# Mutating an antibody Fv against an acyl carrier protein

The target is an acyl carrier protein from Actinomycetes.

Target sequence, whose residues carry no prefix: MLAQLTGFLKTMLKPDQFSRLGPETPLREFGVLDSLGMARLVTFIRDDMGVAVPMRHLTGARFRSLDDITDLVLTLRA

Starting Fv, with heavy (H:) and light (L:) chains each numbered sequentially: VH: EVQLVESGAEVKKPGSSVKVSCKASGGSFEDYLNTWVRQAPGQGLEWVGGFHAIIGTTNYAQKFQGRVTITADESTSTAYMELTSLTSEDTAVYYCARLSLSPTDYSDPWGQGTLVTVSS VL: DIQLTQSPSSLSASVGDRVTITCQASQDILNFLNWYQQKPGKAPNLLIYDATKLMTGVPSRFRGSGSGTDFTFTISSLQPEDIATYYCQQVRFLPLTFGQGTRLEIK

Predicted complex (target, then binder):
């Protein structure tokens, strides 16, 4: 799950950013979750991972890092 | 099916501001990139800016930074684009649109366009 | 910013002709490219997304191909109703950008 999300985020990054992306990297400050990146990530979670993300969970705190997003997705799958 | 309906045409003087509205019917802003595109007479398409409701982040094209503000009112499903310090070079049709990124929802609606004419 | 360069800027063709329009990106955009048709006085209409996938209801004579930086839009047999200006748009990175457009006319 973390690897799947990481691979997806790399499609929205330049190659020279890949080594700086880790599970705790603050994604907004990293620059990957602008308005387009957020829209693509939510679509990927819904369509490719099969997890509907309710609007109440679409918050900055829940999407701060790959670890946070992974935890949210695992919780919603249960 | 989502439809986008924009406010009516406007004639403005240089130095003034304009605020175009875009009302969505049949949907909300959660799952889409909401965007604004303009087209000067006889010219191509130019992205102005957009937003996603999740993180409240709005992004603008560099040439509009400091002059454009994009906002939304979820209670009325209406987006707004305000452009200030108008010049004749801002004369254009302004479209609101949704960029669909989902294979299950590829309607990708555009508003009908709002003509803004800036003349002395 | 990612520049998109369309070729040609305009063309005339006869009904039944094969029409080809190219779009070249200044950076790799994977398959994140849209093609739009715009008729005079109307909003743009999305024909093709993800470089190759037709929108529902779009006739099969329209085709998109390519990936990375080089993309092609083809009309296999031109019809009178295809008179329009065609735009490519990249949707990989902000700011979103459009090609300069290709005006298509019937001879």
């Amino acid at each position: 799950m973390l690897a799947q999300l990481t691979g997806f985020l790399k499609t929205m990054l330049k190659p020279d950013q890949f080594s700086r992306l880790g599970p705790e990297t603050p994604l907004r400050e990293f620059g990957v979750l602008d308005s387009l990146g957020m829209a693509r990530l939510v679509t990927f979670i819904r369509d490719d991972m099969g997890v509907a993300v309710p609007m109440r969970h679409l918050t900055g705190a829940r999407f701060r890092s790959l670890d946070d997003i992974t935890d949210l997705v695992l919780t919603l799958r249960a | 099916e989502v439809q986008l309906v924009e406010s009516g045409a406007e004639v403005k003087k240089p130095g003034s501001s304009v605020k175009v509205s875009c009302k969505a019917s049949g949907g909300s802003f959660e799952d889409y990139l909401n965007t604004w595109v303009r087209q000067a007479p006889g010219q191509g398409l130019e992205w102005v800016g957009g937003f996603h409701a999740i993180i409240g982040t709005t992004n603008y094209a560099q040439k509009f930074q400091g002059r454009v503000t994009i906002t939304a009112d979820e209670s009325t499903s209406t987006a707004y684009m305000e452009l200030t310090s108008l010049t004749s070079e801002d004369t254009a049709v302004y479209y609101c649109a949704r960029l669909s990124l989902s294979p299950t929802d590829y309607s990708d609606p555009w508003g009908q366009g709002t003509l803004v004419t800036v003349s002395s | 910013d990612i520049q998109l360069t369309q070729s040609p800027s305009s063309l005339s063709a006869s009904v039944g002709d094969r029409v080809t329009i190219t779009c070249q990106a200044s950076q790799d955009i994977l398959n994140f490219l849209n093609w739009y048709q715009q008729k005079p006085g109307k909003a743009p209409n999305l024909l093709i997304y993800d470089a190759t996938k037709l929108m529902t209801g779009v006739p099969s004579r329209f085709r998109g191909s390519g990936s990375g930086t080089d993309f092609t839009f083809t009309i296999s047999s031109l019809q009178p109703e295809d008179i329009a200006t065609y735009y490519c748009q990249q949707v990989r990175f902000l700011p979103l950008t459009f090609g300069q457009g290709t005006r298509l006319e019937i001879k």

All structures and binding effects here are computed, not measured, and may be mistaken.

## Design 1: L:L30→Q

In the starting Fv, our first parent, L:L30 of CDR-L1 rests against the target's T11. Glutamine here is expected to hurt binding. No reliable pose emerges, but a polar amide may be a poor substitute for leucine's nonpolar contact.

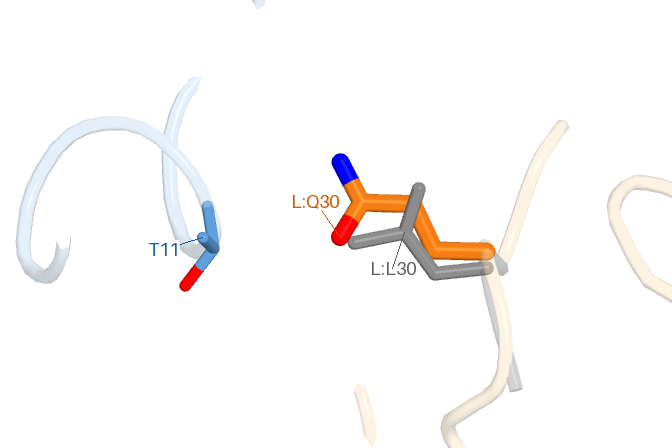
L:L30→Q beside T11, with the old side chain gray, the new one orange and target residues blue. Only one of the repeated predictions is pictured each time, with dashes for its possible hydrogen bonds; the discussion ignores those that don't recur across predictions.

## Design 2: H:L101→G + L:F93→Y

H:L101 in CDR-H3 lies against the helical residues A39, R40 and T43, while L:F93 in CDR-L3 contacts M12. The pair comes out behind in the prediction. Its pose is uncertain, and the cost could come from deleting the leucine side chain, adding a hydroxyl to the ring, or both.

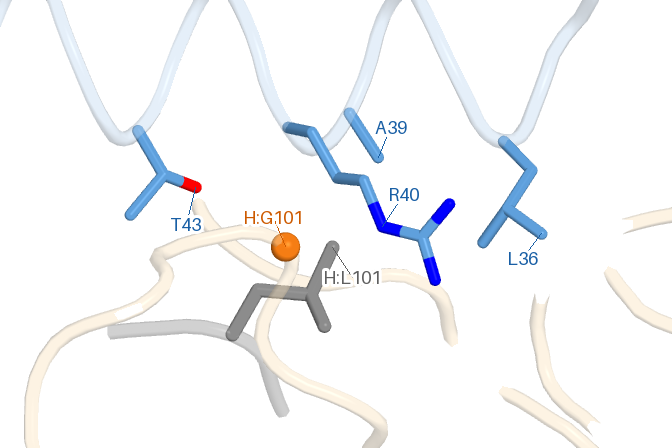
H:L101→G with L36, A39, R40 and T43.

## Design 3: L:R92→L + L:L96→Y

In CDR-L3, L:R92 hydrogen-bonds to the T11 backbone and L:L96 grazes L36. The prediction puts this design far behind, without a dependable pose. Leucine's side chain cannot form hydrogen bonds and tyrosine needs extra room, but their effects cannot be separated here.

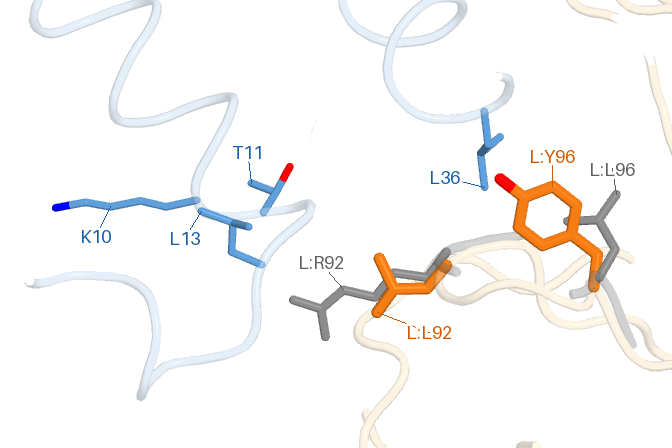
L:R92→L + L:L96→Y, overlaid on the parent's pose, with K10, T11, L13 and L36.

## Design 4: H:I54→W

H:I54 in CDR-H2 touches the target loop residue L58. Tryptophan is expected to make little difference, so the parent stays. The larger ring lies against M55 instead, apparently trading one hydrophobic contact for another.

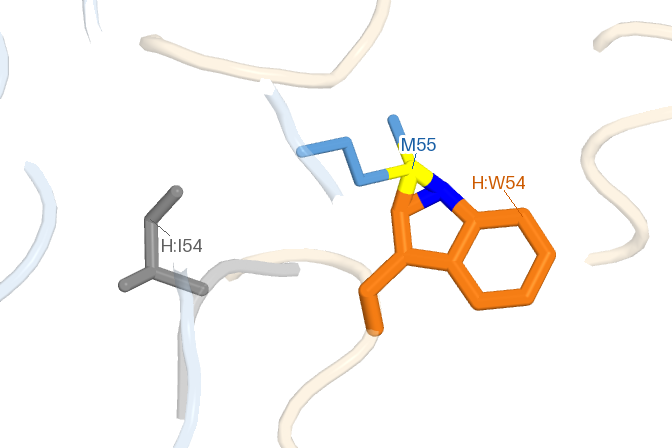
H:I54→W near M55, with the parent overlaid on the new pose.

## Design 5: L:R92→I

This time L:R92, with its hydrogen bond to the T11 backbone, changes alone. Isoleucine is expected to hurt badly. The complex cannot be placed with confidence, but a short, branched hydrocarbon probably lacks the reach and polar tip needed to engage the target's backbone.

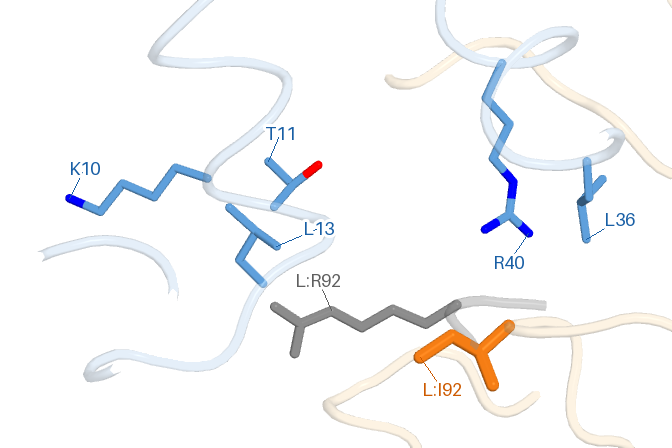
L:R92→I with K10, T11, L13, L36 and R40.

## Design 6: H:L101→F + L:R92→T

An aromatic ring replaces the leucine on A39, R40 and T43, and threonine replaces the arginine bonded to T11. The design falls far behind in the prediction, again with no trustworthy pose. Every replacement of L:R92 has accompanied a large loss, suggesting that even a polar residue is inadequate if short. The phenylalanine's own effect is unknown.

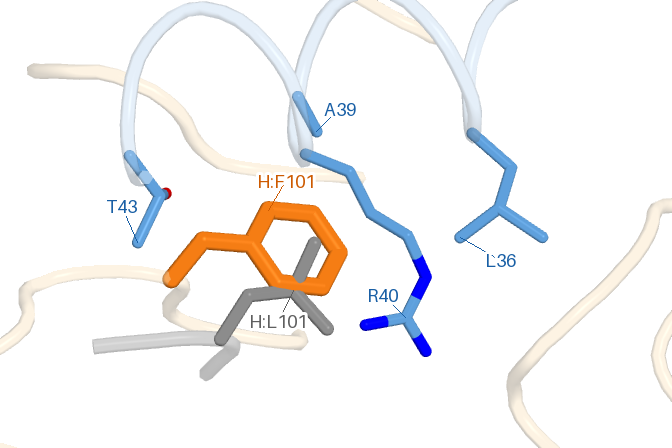
H:L101→F, overlaid on the parent's pose, with L36, A39, R40 and T43.

## Design 7: L:F93→T

L:F93, the ring against M12, becomes a small polar residue. This design comes out far ahead in the prediction and becomes the parent.

The threonine only brushes D34 and L36, but the whole pose shifts. H:E30 gains a salt bridge to R46 and H:I55 meets A39. Meanwhile, H:L33 leaves S35 and L36, H:I54 leaves L58, and H:D31 approaches the like-charged D47. Removing the ring probably lets the Fv settle into a better overall fit.

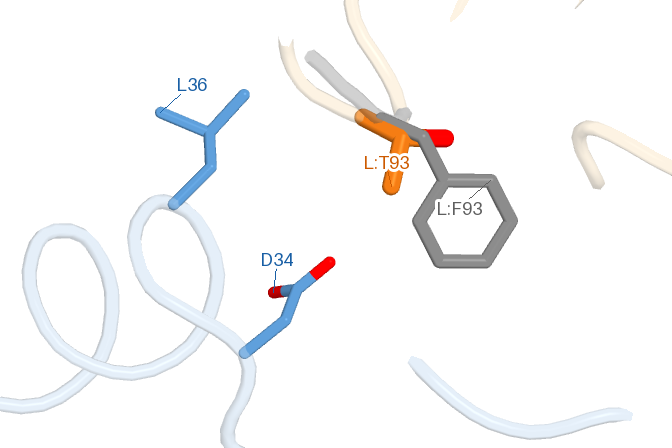
L:F93→T near D34 and L36, with the previous parent overlaid on the new pose.

## Design 8: L:L30→Y

In the shifted pose, L:L30 nestles against M12, L13 and K14, where a target helix runs into a loop. Tyrosine is expected to hurt considerably. It keeps those contacts, adds a hydrogen bond to the K14 backbone, and comes with H:D31 no longer close to D47. These seemingly favorable changes do not explain the loss.

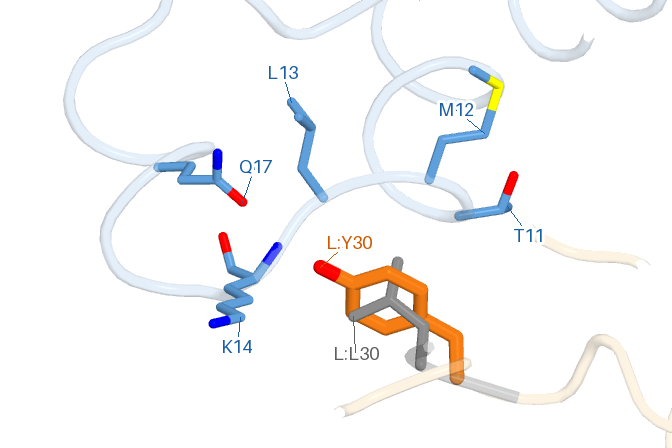
L:L30→Y with T11, M12, L13, K14 and Q17.

## Design 9: H:I54→R + L:L30→G

H:I54 now sits on V42, and L:L30 on M12, L13 and K14. Together the mutations land far behind the parent in the prediction.

Glycine holds no lasting contact, and the arginine sits near the positive R46. The H:E30 salt bridge to R46 disappears, although H:D31, H:T57 and H:L101 pick up contacts. Both charge repulsion and lost packing are plausible causes.

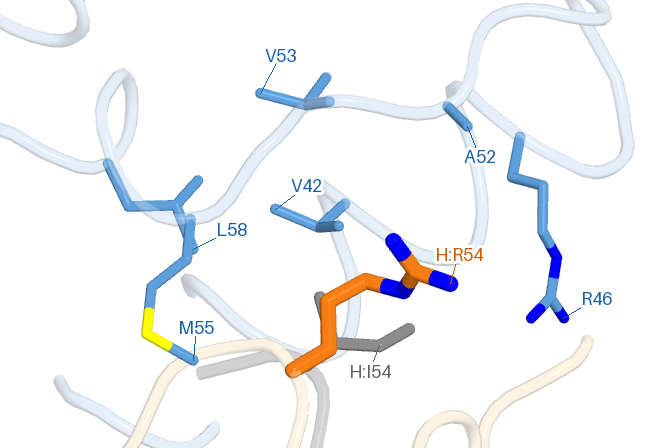
H:I54→R with V42, R46, A52, V53, M55 and L58.

## Design 10: H:A53→L + L:L30→S

H:A53 in CDR-H2 skims M55, while L:L30 covers M12 through K14. A large drop in binding is expected from this pair. The new leucine still only skims M55, and serine makes just a glancing contact with T11. Lost light-chain packing may contribute, though neither mutation is tested alone.

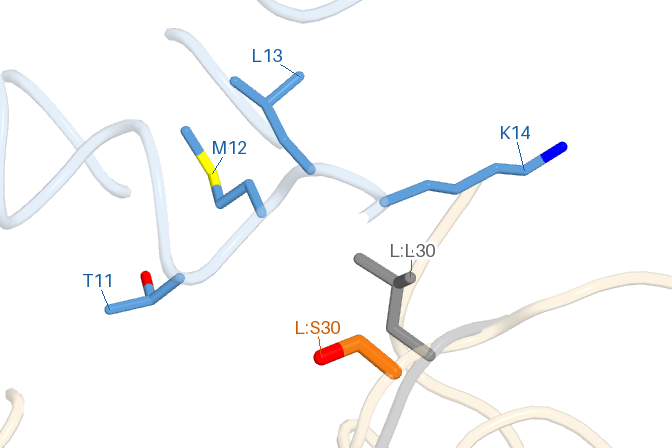
L:L30→S with T11, M12, L13 and K14.

## Design 11: L:L30→G

Here the only change removes the side chain lying on M12, L13 and K14. It is expected to hurt. Glycine has no stable contact, and H:S102 loses its hydrogen bond to D47.

The loss is smaller than in design 9, suggesting that H:I54→R added a cost there. With polar, aromatic and tiny replacements all behind, L:30 seems to need leucine's particular size and nonpolar shape.

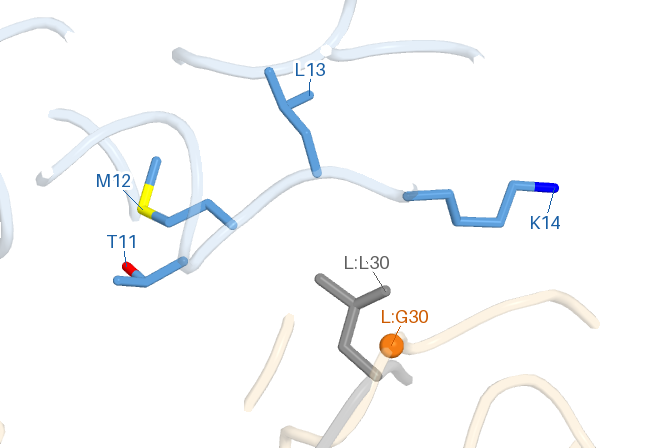
L:L30→G with T11, M12, L13 and K14.

## Design 12: L:T93→D

L:T93 lightly touches D34 and L36. With aspartate, the design comes out behind in the prediction. The new carboxylate sits close to that of D34, and the H:E30 salt bridge to R46 is lost. Likely repulsion suggests that this position needs to be neutral as well as small.

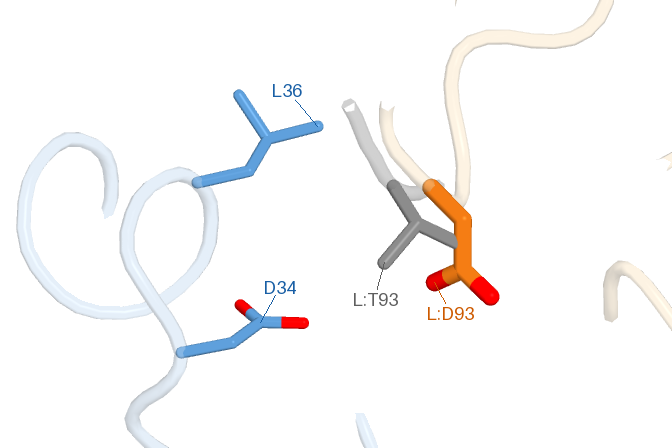
L:T93→D with D34 and L36.

## Design 13: H:S102→K + H:P103→R

In CDR-H3, H:S102 hydrogen-bonds to D47 and H:P103 just reaches D48. The pair is expected to help, and both mutations enter the parent.

The lysine lies against D47, while the arginine grazes T11. H:H52 gains contact with L36 and H:I54 with A39 and T43, while H:L101 leaves R40. Positive charge plausibly suits the acidic D47 and D48, though this design cannot assign credit to either mutation.

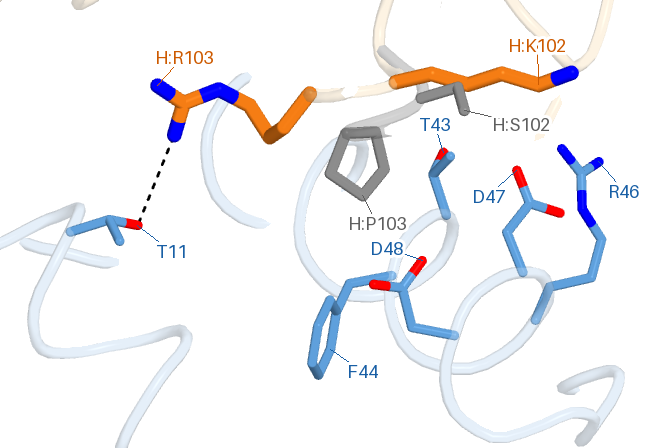
H:S102→K + H:P103→R with T11, T43, F44, R46, D47 and D48.

## Design 14: H:H52→I

H:H52 in CDR-H2 lies over S35, L36 and A39. Isoleucine comes out ahead in the prediction and is carried forward. It touches the same residues, so the gain may reflect a better chemical match: this largely nonpolar helix surface should suit an aliphatic side chain more than a polar imidazole.

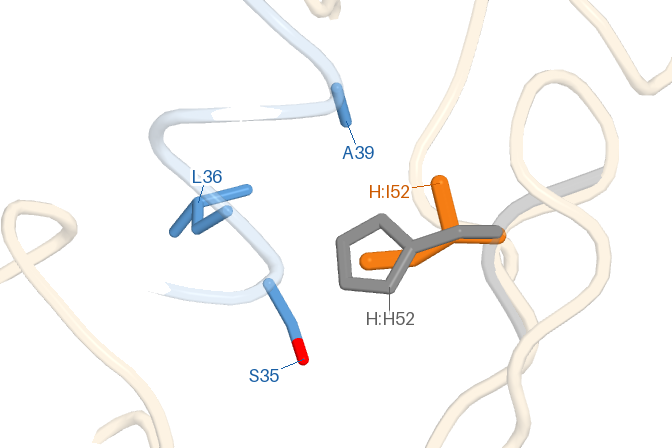
H:H52→I with S35, L36 and A39.

## Design 15: H:R103→P

In the current parent, H:R103 hydrogen-bonds to the T11 backbone. Restoring proline leaves predicted binding about level, and the parent is kept. Proline makes no consistent target contact, so the hydrogen bond appears dispensable. This points to H:K102 as the likelier source of the gain in design 13.

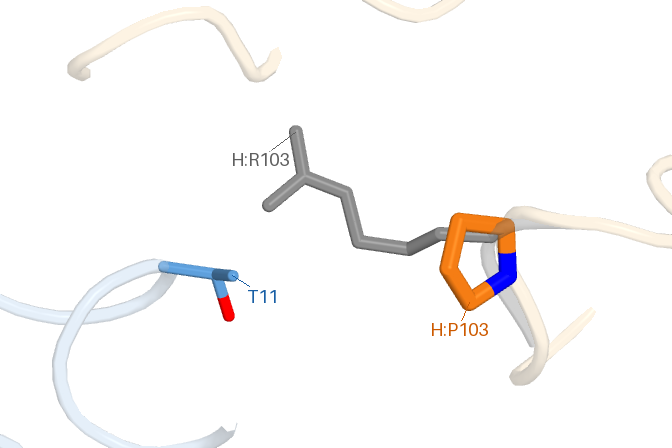
H:R103→P beside T11.

## The resulting Fv

The best overall is design 14, carrying L:F93→T + H:S102→K + H:P103→R + H:H52→I. It comes out far ahead of the start in the prediction, with a confidently modelled interface.

Final sequence: VH: EVQLVESGAEVKKPGSSVKVSCKASGGSFEDYLNTWVRQAPGQGLEWVGGFIAIIGTTNYAQKFQGRVTITADESTSTAYMELTSLTSEDTAVYYCARLSLKRTDYSDPWGQGTLVTVSS VL: DIQLTQSPSSLSASVGDRVTITCQASQDILNFLNWYQQKPGKAPNLLIYDATKLMTGVPSRFRGSGSGTDFTFTISSLQPEDIATYYCQQVRTLPLTFGQGTRLEIK

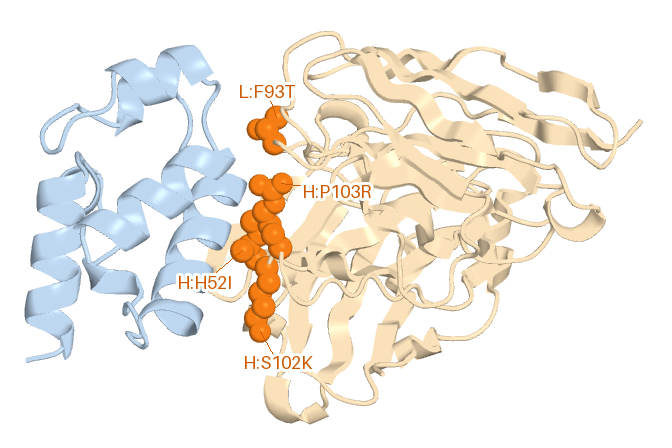
The final complex, with the target pale blue, the binder pale orange and side chains that differ from the start as orange spheres.

## What this target wants from a binder

The predictions favor nonpolar side chains along the helix from S35 to T43, supplied by H:I52, H:I54, H:I55, H:L101 and L:L94. Isoleucine is preferred to histidine at H:52, while extra bulk at H:54 brought no gain in the starting pose. Further along the helix, they favor complementary charges: H:E30 and H:D31 form salt bridges with R46, and H:K102 with D47. H:103 accepts either arginine or proline.

In the light chain, the predictions favor leucine at L:30 against M12 through K14, and a long hydrogen-bond donor at L:92, where arginine now reaches the M12 backbone. L:F32 and the backbone of L:V91 engage R40. L:93 does best with small, neutral threonine, which hydrogen-bonds to D34 in the final model.

They argue against shortening L:R92, replacing L:L30, keeping a bulky ring at L:93, or placing an acid beside D34, and probably against a positive charge beside R46.